A tryptophan, with its broad double ring, is the most distinctive residue at this site on the target, a CBM2 domain-containing protein. The binder is a nanobody, numbered sequentially along its chain rather than by an antibody scheme. All structures and outcomes here come from computed predictions, not measurements.

Target: MARRLRGHRHRHHPRPLDSWRVGFTFPDGQRVTHMWDATYGQDGTRVTATAADYNKSVAAGGKLAFGFLGSWDGTNHPPSGLTLNGRACAPV

Starting nanobody: DVQLQASGGGSVQAGGSLRLSCVASQNITRFDYMGWYRQVPGSQRERVALIVEGLTFYAGSVEGRFTISRDNAKNSIYLQMNNLKPEDSAVYYCRAQGDNPYWGQGTQVTVSS

The two are predicted to dock like this:
Amino acid sequence: MARRLRGHRHRHHPRPLDSWRVGFTFPDGQRVTHMWDATYGQDGTRVTATAADYNKSVAAGGKLAFGFLGSWDGTNHPPSGLTLNGRACAPV
Amino acid sequence: DVQLQASGGGSVQAGGSLRLSCVASQNITRFDYMGWYRQVPGSQRERVALIVEGLTFYAGSVEGRFTISRDNAKNSIYLQMNNLKPEDSAVYYCRAQGDNPYWGQGTQVTVSS
């Protein structure tokens, strides 16, 4: 039986951004079902969250954020392999 | 095509309350989610409140003060805004997300100290 998961991502970034794309990997076959404040794509275990038109510009030290719901079955370990615009980054 | 009509804005003193309404031209159960956003001139539009799969999510700055609700029979969502602050002043837009995003025209909220 599939179960619902919730996620929220936010990051402060020291440099300004004209746009952003966050990537992360679901280790347990989880799938995104809804995302807000970003547009998701999912290729197998890899999820991308691309900024919306209304939040793509981030000032230096500013915050980007988005949220999602997903589904899982069995185990539900946290996502890993976090990237911002293709560069690896630490969890916040 | 989907049309969203937001209303209920106005001027109010700090500490006051307002209730916003957003009426959709179609059955709102067809949307993936709906919610409220706000924008001050010169800033980007920001999320205030969402209903997604019956769950509610709020911006931290409004949590505990604002309540989003949905009435499927009236094809409407609402935002009850209590203990309003000057920093809540903005144009409030409703949003419905189906295959495409839909936005209402907005309703002005002005909170004076």

The tryptophan, target W36, lies on a strand and meets the binder's CDR1 and CDR2 loops. CDR2 also reaches target R4, H34 and L69, while the binder's framework rests against target D37 and Y54. Each trial is compared with the working design, the best so far, which begins as the starting nanobody.

Q: Binder F57, in CDR2, packs against target W36. What does F57L do?

A: Computed binding goes down sharply, and no reliable pose emerges. Leucine stays hydrophobic, but its forked shape may fit this spot poorly.

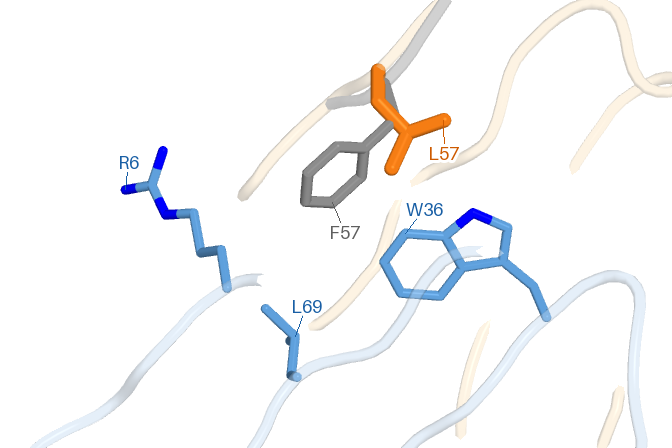
F57L overlaid on the earlier pose near target R6, W36 and L69, with the old side chain gray, the new one orange and target residues blue. The close-ups each come from a single predicted structure, whose polar contacts are dashed; some don't hold up in repeat predictions, and the text doesn't count them.

Q: Binder L55, also in CDR2, touches target R4 and L69. What happens when L55F accompanies F57L?

A: Predicted binding falls far, leaving the placement uncertain. F57L does this alone, so little can be said about L55F.

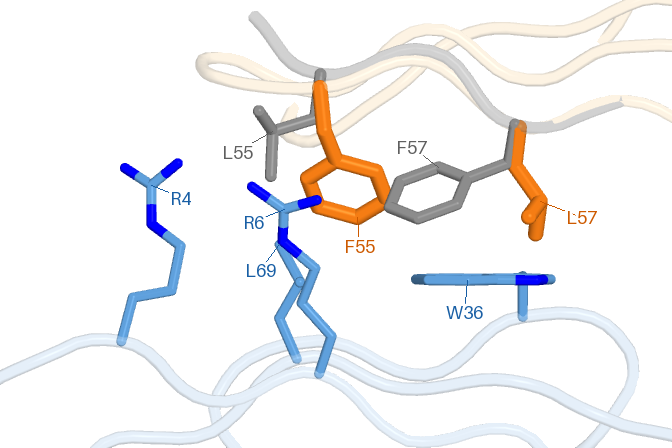
L55F and F57L overlaid on the earlier pose, beside target R4, R6, W36 and L69.

Q: Binder R30, in CDR1, has no steady contact. How does R30S fare with F57L, next to target W36?

A: Again computed binding goes down steeply, with no dependable pose. Trimming a residue outside the interface does not offset the leucine.

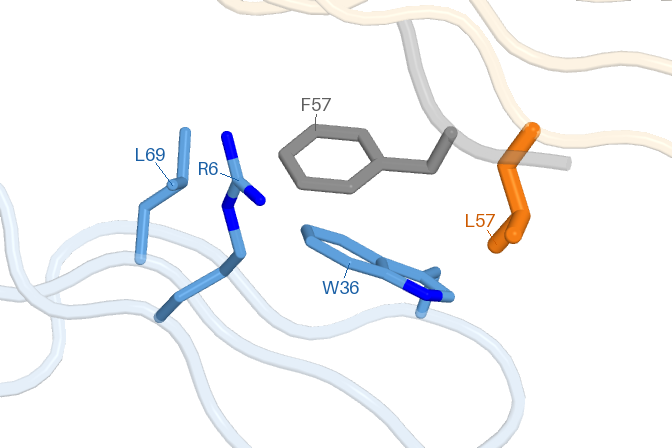
F57L with target R6, W36 and L69.

Q: In CDR2, V52 nestles among target H34, W36 and L69, and L55 touches target R4 and L69. What about V52F with L55K?

A: The pair brings a large drop in predicted binding and no settled pose. Phenylalanine may crowd the valine's niche, or lysine may be repelled by the target's arginines.

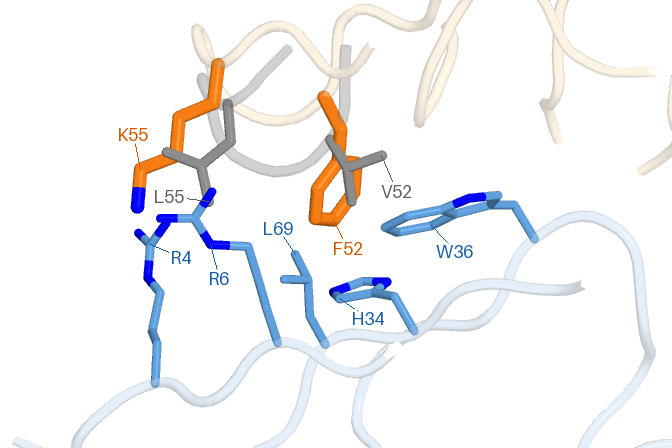
V52F and L55K with target R4, R6, H34, W36 and L69.

Q: Binder Y33 in CDR1 and L50 in CDR2 both lean on target W36. What follows from Y33I with L50Y?

A: Computed binding goes down a long way, and the binder cannot be placed reliably. Moving the aromatic ring between these positions probably spoils the fit around the tryptophan.

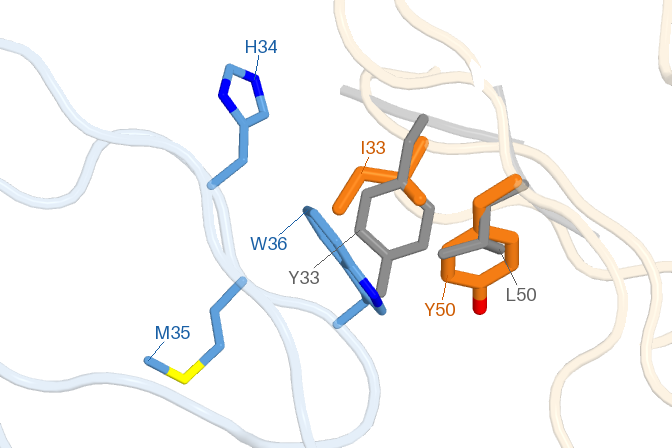
Y33I and L50Y with target H34, M35 and W36.

Q: Binder E53, in CDR2, forms a salt bridge with target R4 and hydrogen-bonds to target R4 and H34. What if E53Y joins V52P, replacing the valine against target H34, W36 and L69?

A: Predicted binding drops heavily, without a trustworthy pose. Proline restricts the backbone and may distort the loop, though the tyrosine could also contribute.

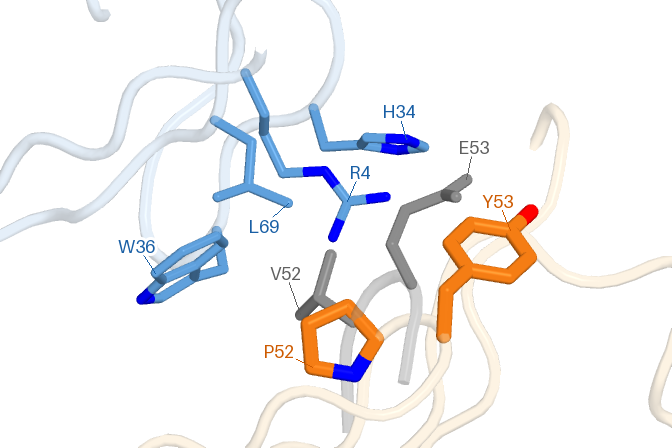
V52P and E53Y overlaid on the earlier pose, near target R4, H34, W36 and L69.

Q: What do V52F and E53W do at those same positions, facing target R4, H34, W36 and L69?

A: Computed binding stays about level, and the working design is unchanged. The pose, however, shifts. Binder F52 meets target P79, while W53 makes a backbone hydrogen bond with target H8 and lies among residues including target V22, F24, F66 and F68. This does not show that the original site accepts large rings.

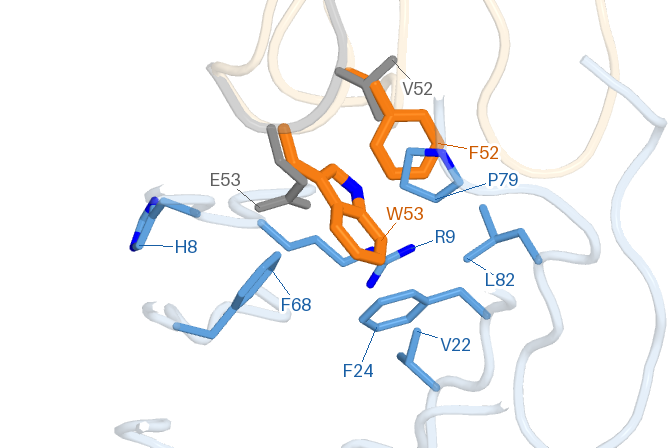
V52F and E53W with the old binder overlaid on the new pose, near target H8, F24, F68 and P79.

Q: Binder Y33 rests on target W36, and L55 on target R4 and L69. What comes of Y33F with L55F?

A: Down goes computed binding, by a wide margin, and no clear pose remains. Either the lost hydroxyl or the added bulk at 55 could be responsible.

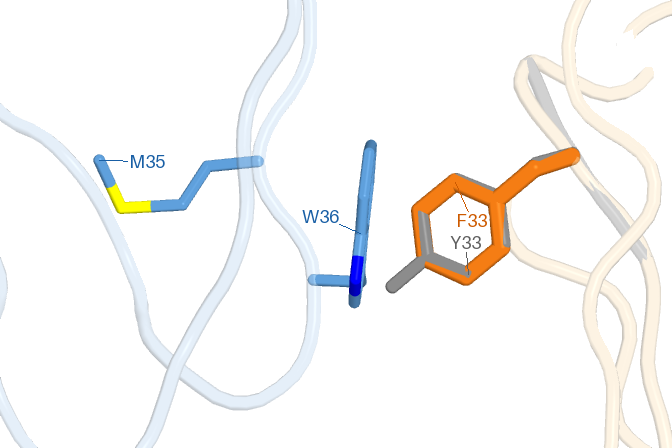
Y33F overlaid on the earlier pose, beside target M35 and W36.

Q: How does F57T, replacing the ring against target W36, turn out?

A: Computed binding goes up, and F57T enters the working design. Threonine still packs on target W36. Since leucine fares so differently, a compact side chain with a hydroxyl may suit this edge near target R6 better than hydrophobicity alone.

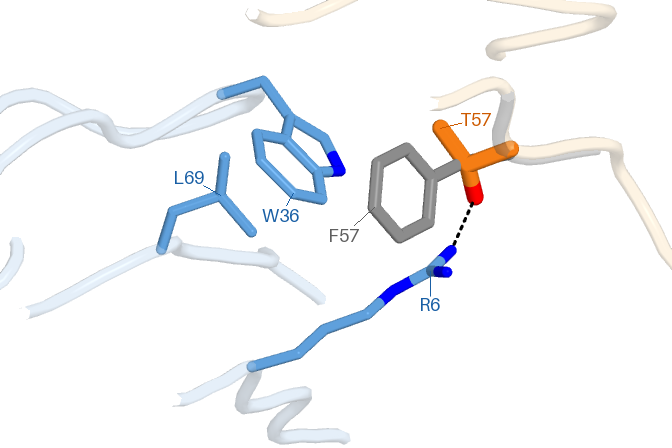
F57T with target R6, W36 and L69.

Q: Binder E53 now hydrogen-bonds to target H34 and packs on it and L69, while Y33 touches target W36. What do Y33E and E53K do?

A: They send predicted binding sharply down. Binder E33 hydrogen-bonds to target H34 but leaves W36. K53 keeps the packing without the hydrogen bond, and V52 loses target L69. The new polar contact apparently cannot repay these losses.

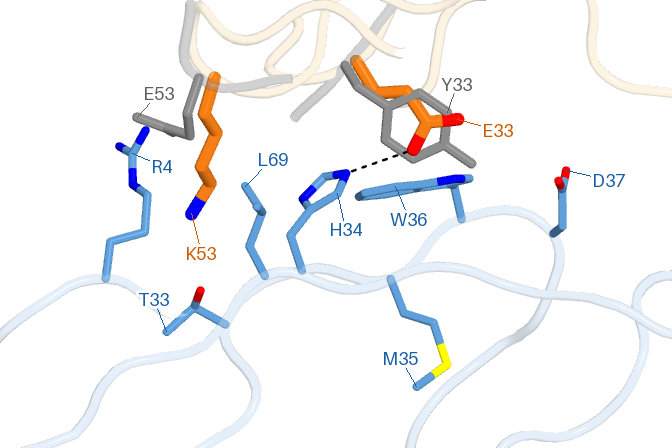
Y33E and E53K with target residues including H34, W36 and L69.

Q: What about E53L, against target H34 and L69, together with G54E at a CDR2 position with no steady contact?

A: Predicted binding goes up, and both changes carry forward. Binder L53 packs on target H34 and L69, L55 gains target R6, and E54 makes no lasting contact. Leucine plausibly suits this partly nonpolar surface, while E54 preserves negative charge near the target's arginines, but neither change is isolated.

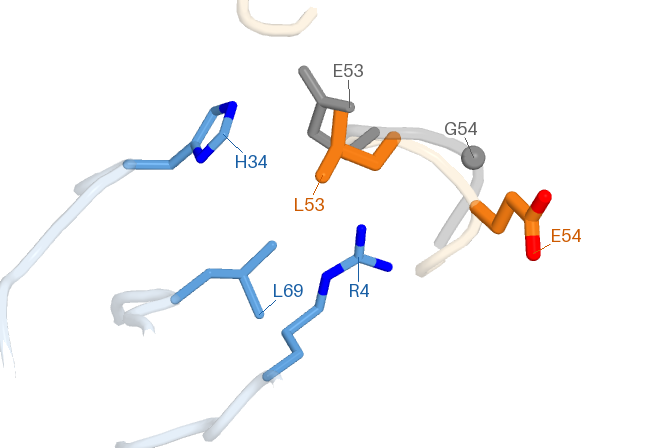
E53L and G54E with target R4, H34 and L69.

Q: Binder L53 covers target H34 and L69, and L55 now covers target R6, W36 and L69. How do L53Q and L55E fare?

A: Computed binding goes down greatly. Binder E55 forms salt bridges with target R4 and R6, and Q53 retains target H34, but both leave L69 and E55 also leaves W36. Hydrophobic cover seems worth more here than charge pairing.

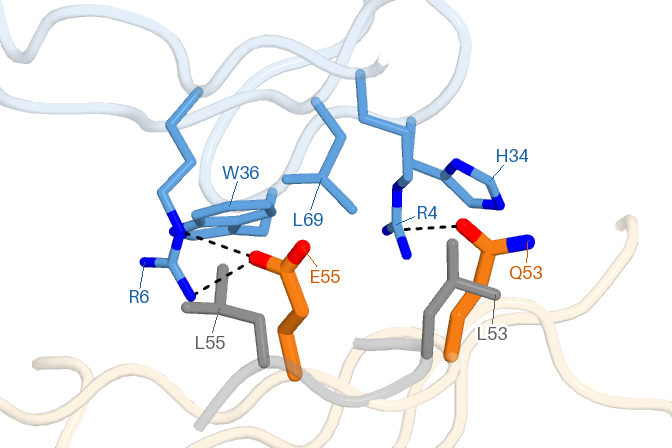
L53Q and L55E with target R4, R6, H34, W36 and L69.

Q: In CDR1, D32 touches target H34 and Y33 touches target W36. What results from D32L with Y33I?

A: The result is a steep fall in predicted binding. Binder L32 keeps target H34, but I33 loses W36 and only grazes target H34 and M35. Binder V52 also loses target H34. Isoleucine probably lacks the tyrosine's reach.

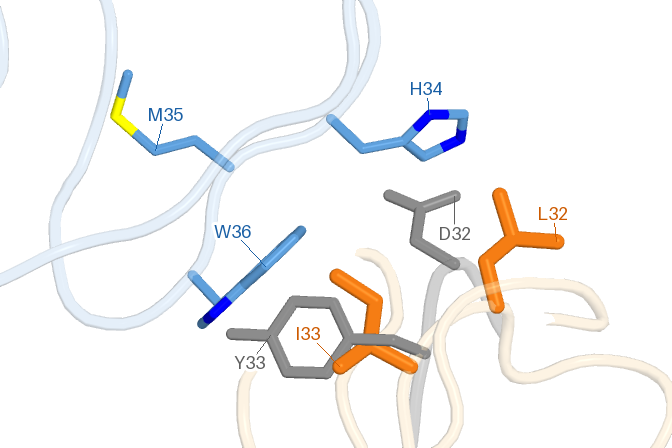
D32L and Y33I with target H34, M35 and W36.

Q: Binder T57 now hydrogen-bonds to target R6 as well as touching W36, and L53 rests on target H34 and L69. What do L53E and T57S do?

A: Computed binding goes far down, and the pose becomes uncertain. Glutamate at 53 is tolerated earlier, so the cause may be its new acidic neighbor, binder E54, or the loss of threonine's methyl group.

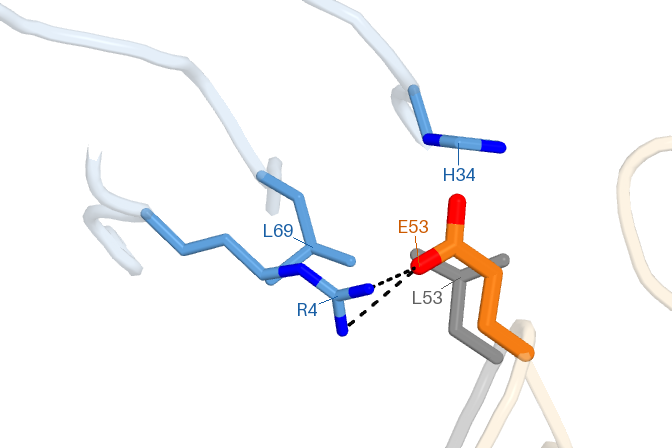
L53E with target R4, H34 and L69.

Q: Binder D32 meets target H34, and V52 meets target H34, W36 and L69. What happens with D32Y and V52I?

A: Predicted binding suffers a large decline. Binder Y32 only brushes target H34, while I52 keeps all the valine's partners. These modest differences do not explain so large a drop.

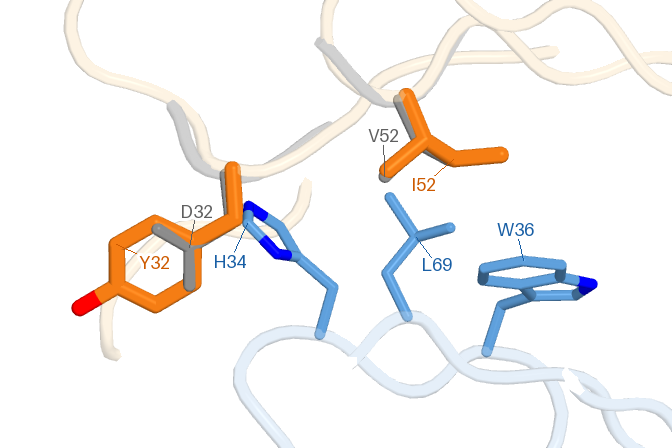
D32Y and V52I with target H34, W36 and L69.

Q: What about D32R, beside target H34, with N100D at a CDR3 position lacking steady contact?

A: Up goes computed binding, and the working design takes both changes. Binder R32 packs on target H34 and adds a hydrogen bond to the backbone of target T33. D100 stays clear of the target. The arginine's reach is the likelier explanation, though it is not tested alone.

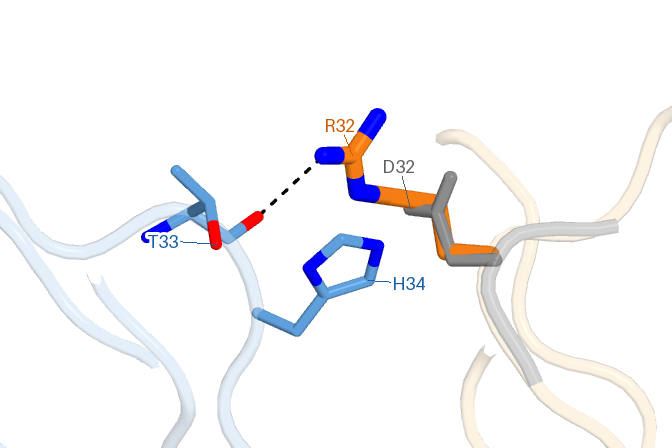
D32R with target T33 and H34.

Q: What does L53G do to the side chain lying on target H34 and L69 and to the interface around it?

A: Computed binding goes down. Glycine makes no steady contact, binder R32 stops packing on target H34, and L55 slips off target W36. The leucine appears to brace its neighbors as well as making its own contacts.

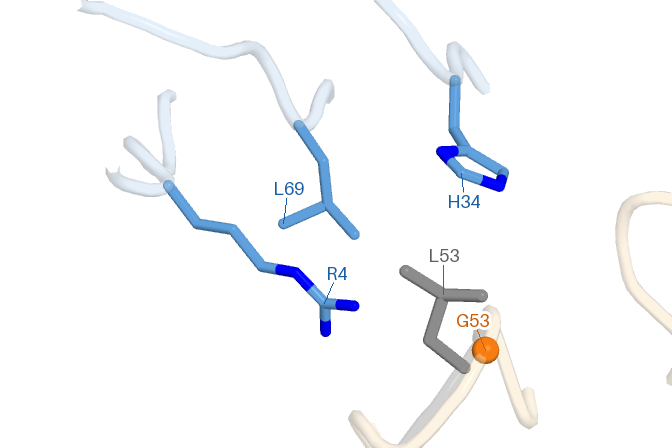
L53G with target R4, H34 and L69.

Q: Binder Y33 packs on target W36, and L55 on target R6, W36 and L69. How do Y33N and L55K turn out?

A: Predicted binding drops a great deal, with no convincing pose. Both changes put polar groups beside the tryptophan, and the lysine may also repel target R6.

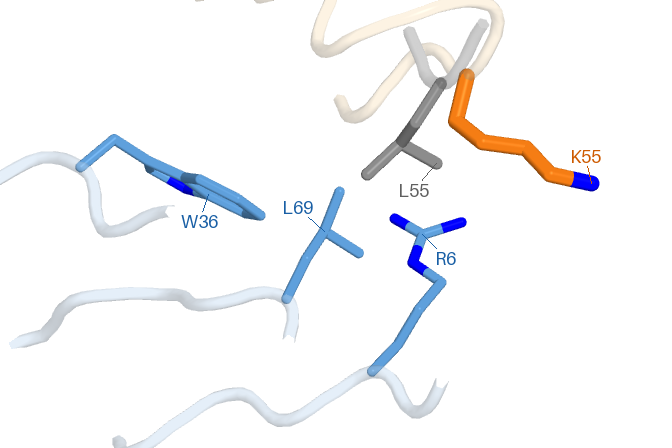
L55K with target R6, W36 and L69.

Q: What follows from L53A, against target H34 and L69, with L55R, against target R6, W36 and L69?

A: Computed binding goes down substantially. Binder A53 makes only glancing contacts, and R32 stops packing on target H34. R55 packs on target R4 and L69 but leaves W36, and its charge sits close to target R4 and R6. Repulsion and lost packing probably outweigh a hydrogen bond gained between binder Q44 and the backbone of target N55.

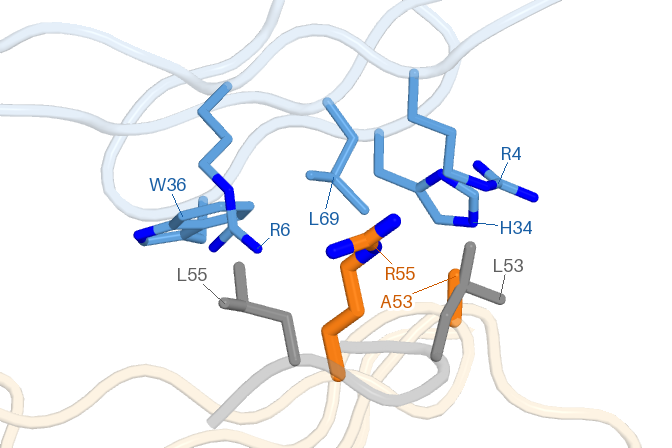
L53A and L55R with target R4, R6, H34, W36 and L69.

The best design overall carries D32R, E53L, G54E, F57T and N100D. Its predicted binding is far above that of the starting nanobody, and its interface is modelled with confidence.

Final nanobody: DVQLQASGGGSVQAGGSLRLSCVASQNITRFRYMGWYRQVPGSQRERVALIVLELTTYAGSVEGRFTISRDNAKNSIYLQMNNLKPEDSAVYYCRAQGDDPYWGQGTQVTVSS

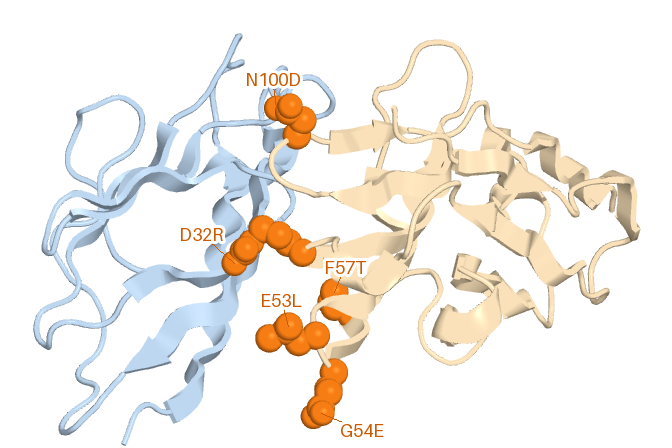
The final complex, with the target pale blue, the binder pale orange and the changed side chains as orange spheres.

The predictions favor a close-fitting cover over target H34, W36 and L69, made of binder Y33, L50, V52, L53 and L55. That means a tyrosine ring at 33, a small branched side chain at 52 and leucines at the other three positions, although much of this evidence comes from paired changes. At the edges, they favor threonine at 57, which touches target W36 and hydrogen-bonds to R6, and arginine at 32, which reaches the backbone of target T33.

The framework holds the other side and is never varied. Binder Y37, Q44, R45 and W103 surround target Y54, while binder R47 forms a salt bridge with target D37.

The predictions argue against leucine at 57, removing the side chain at 53, extra bulk at 52 and giving up the tyrosine at 33. They also disfavor charge at 55, where a positive side chain faces the target's arginines and a negative one gains salt bridges but gives up hydrophobic packing.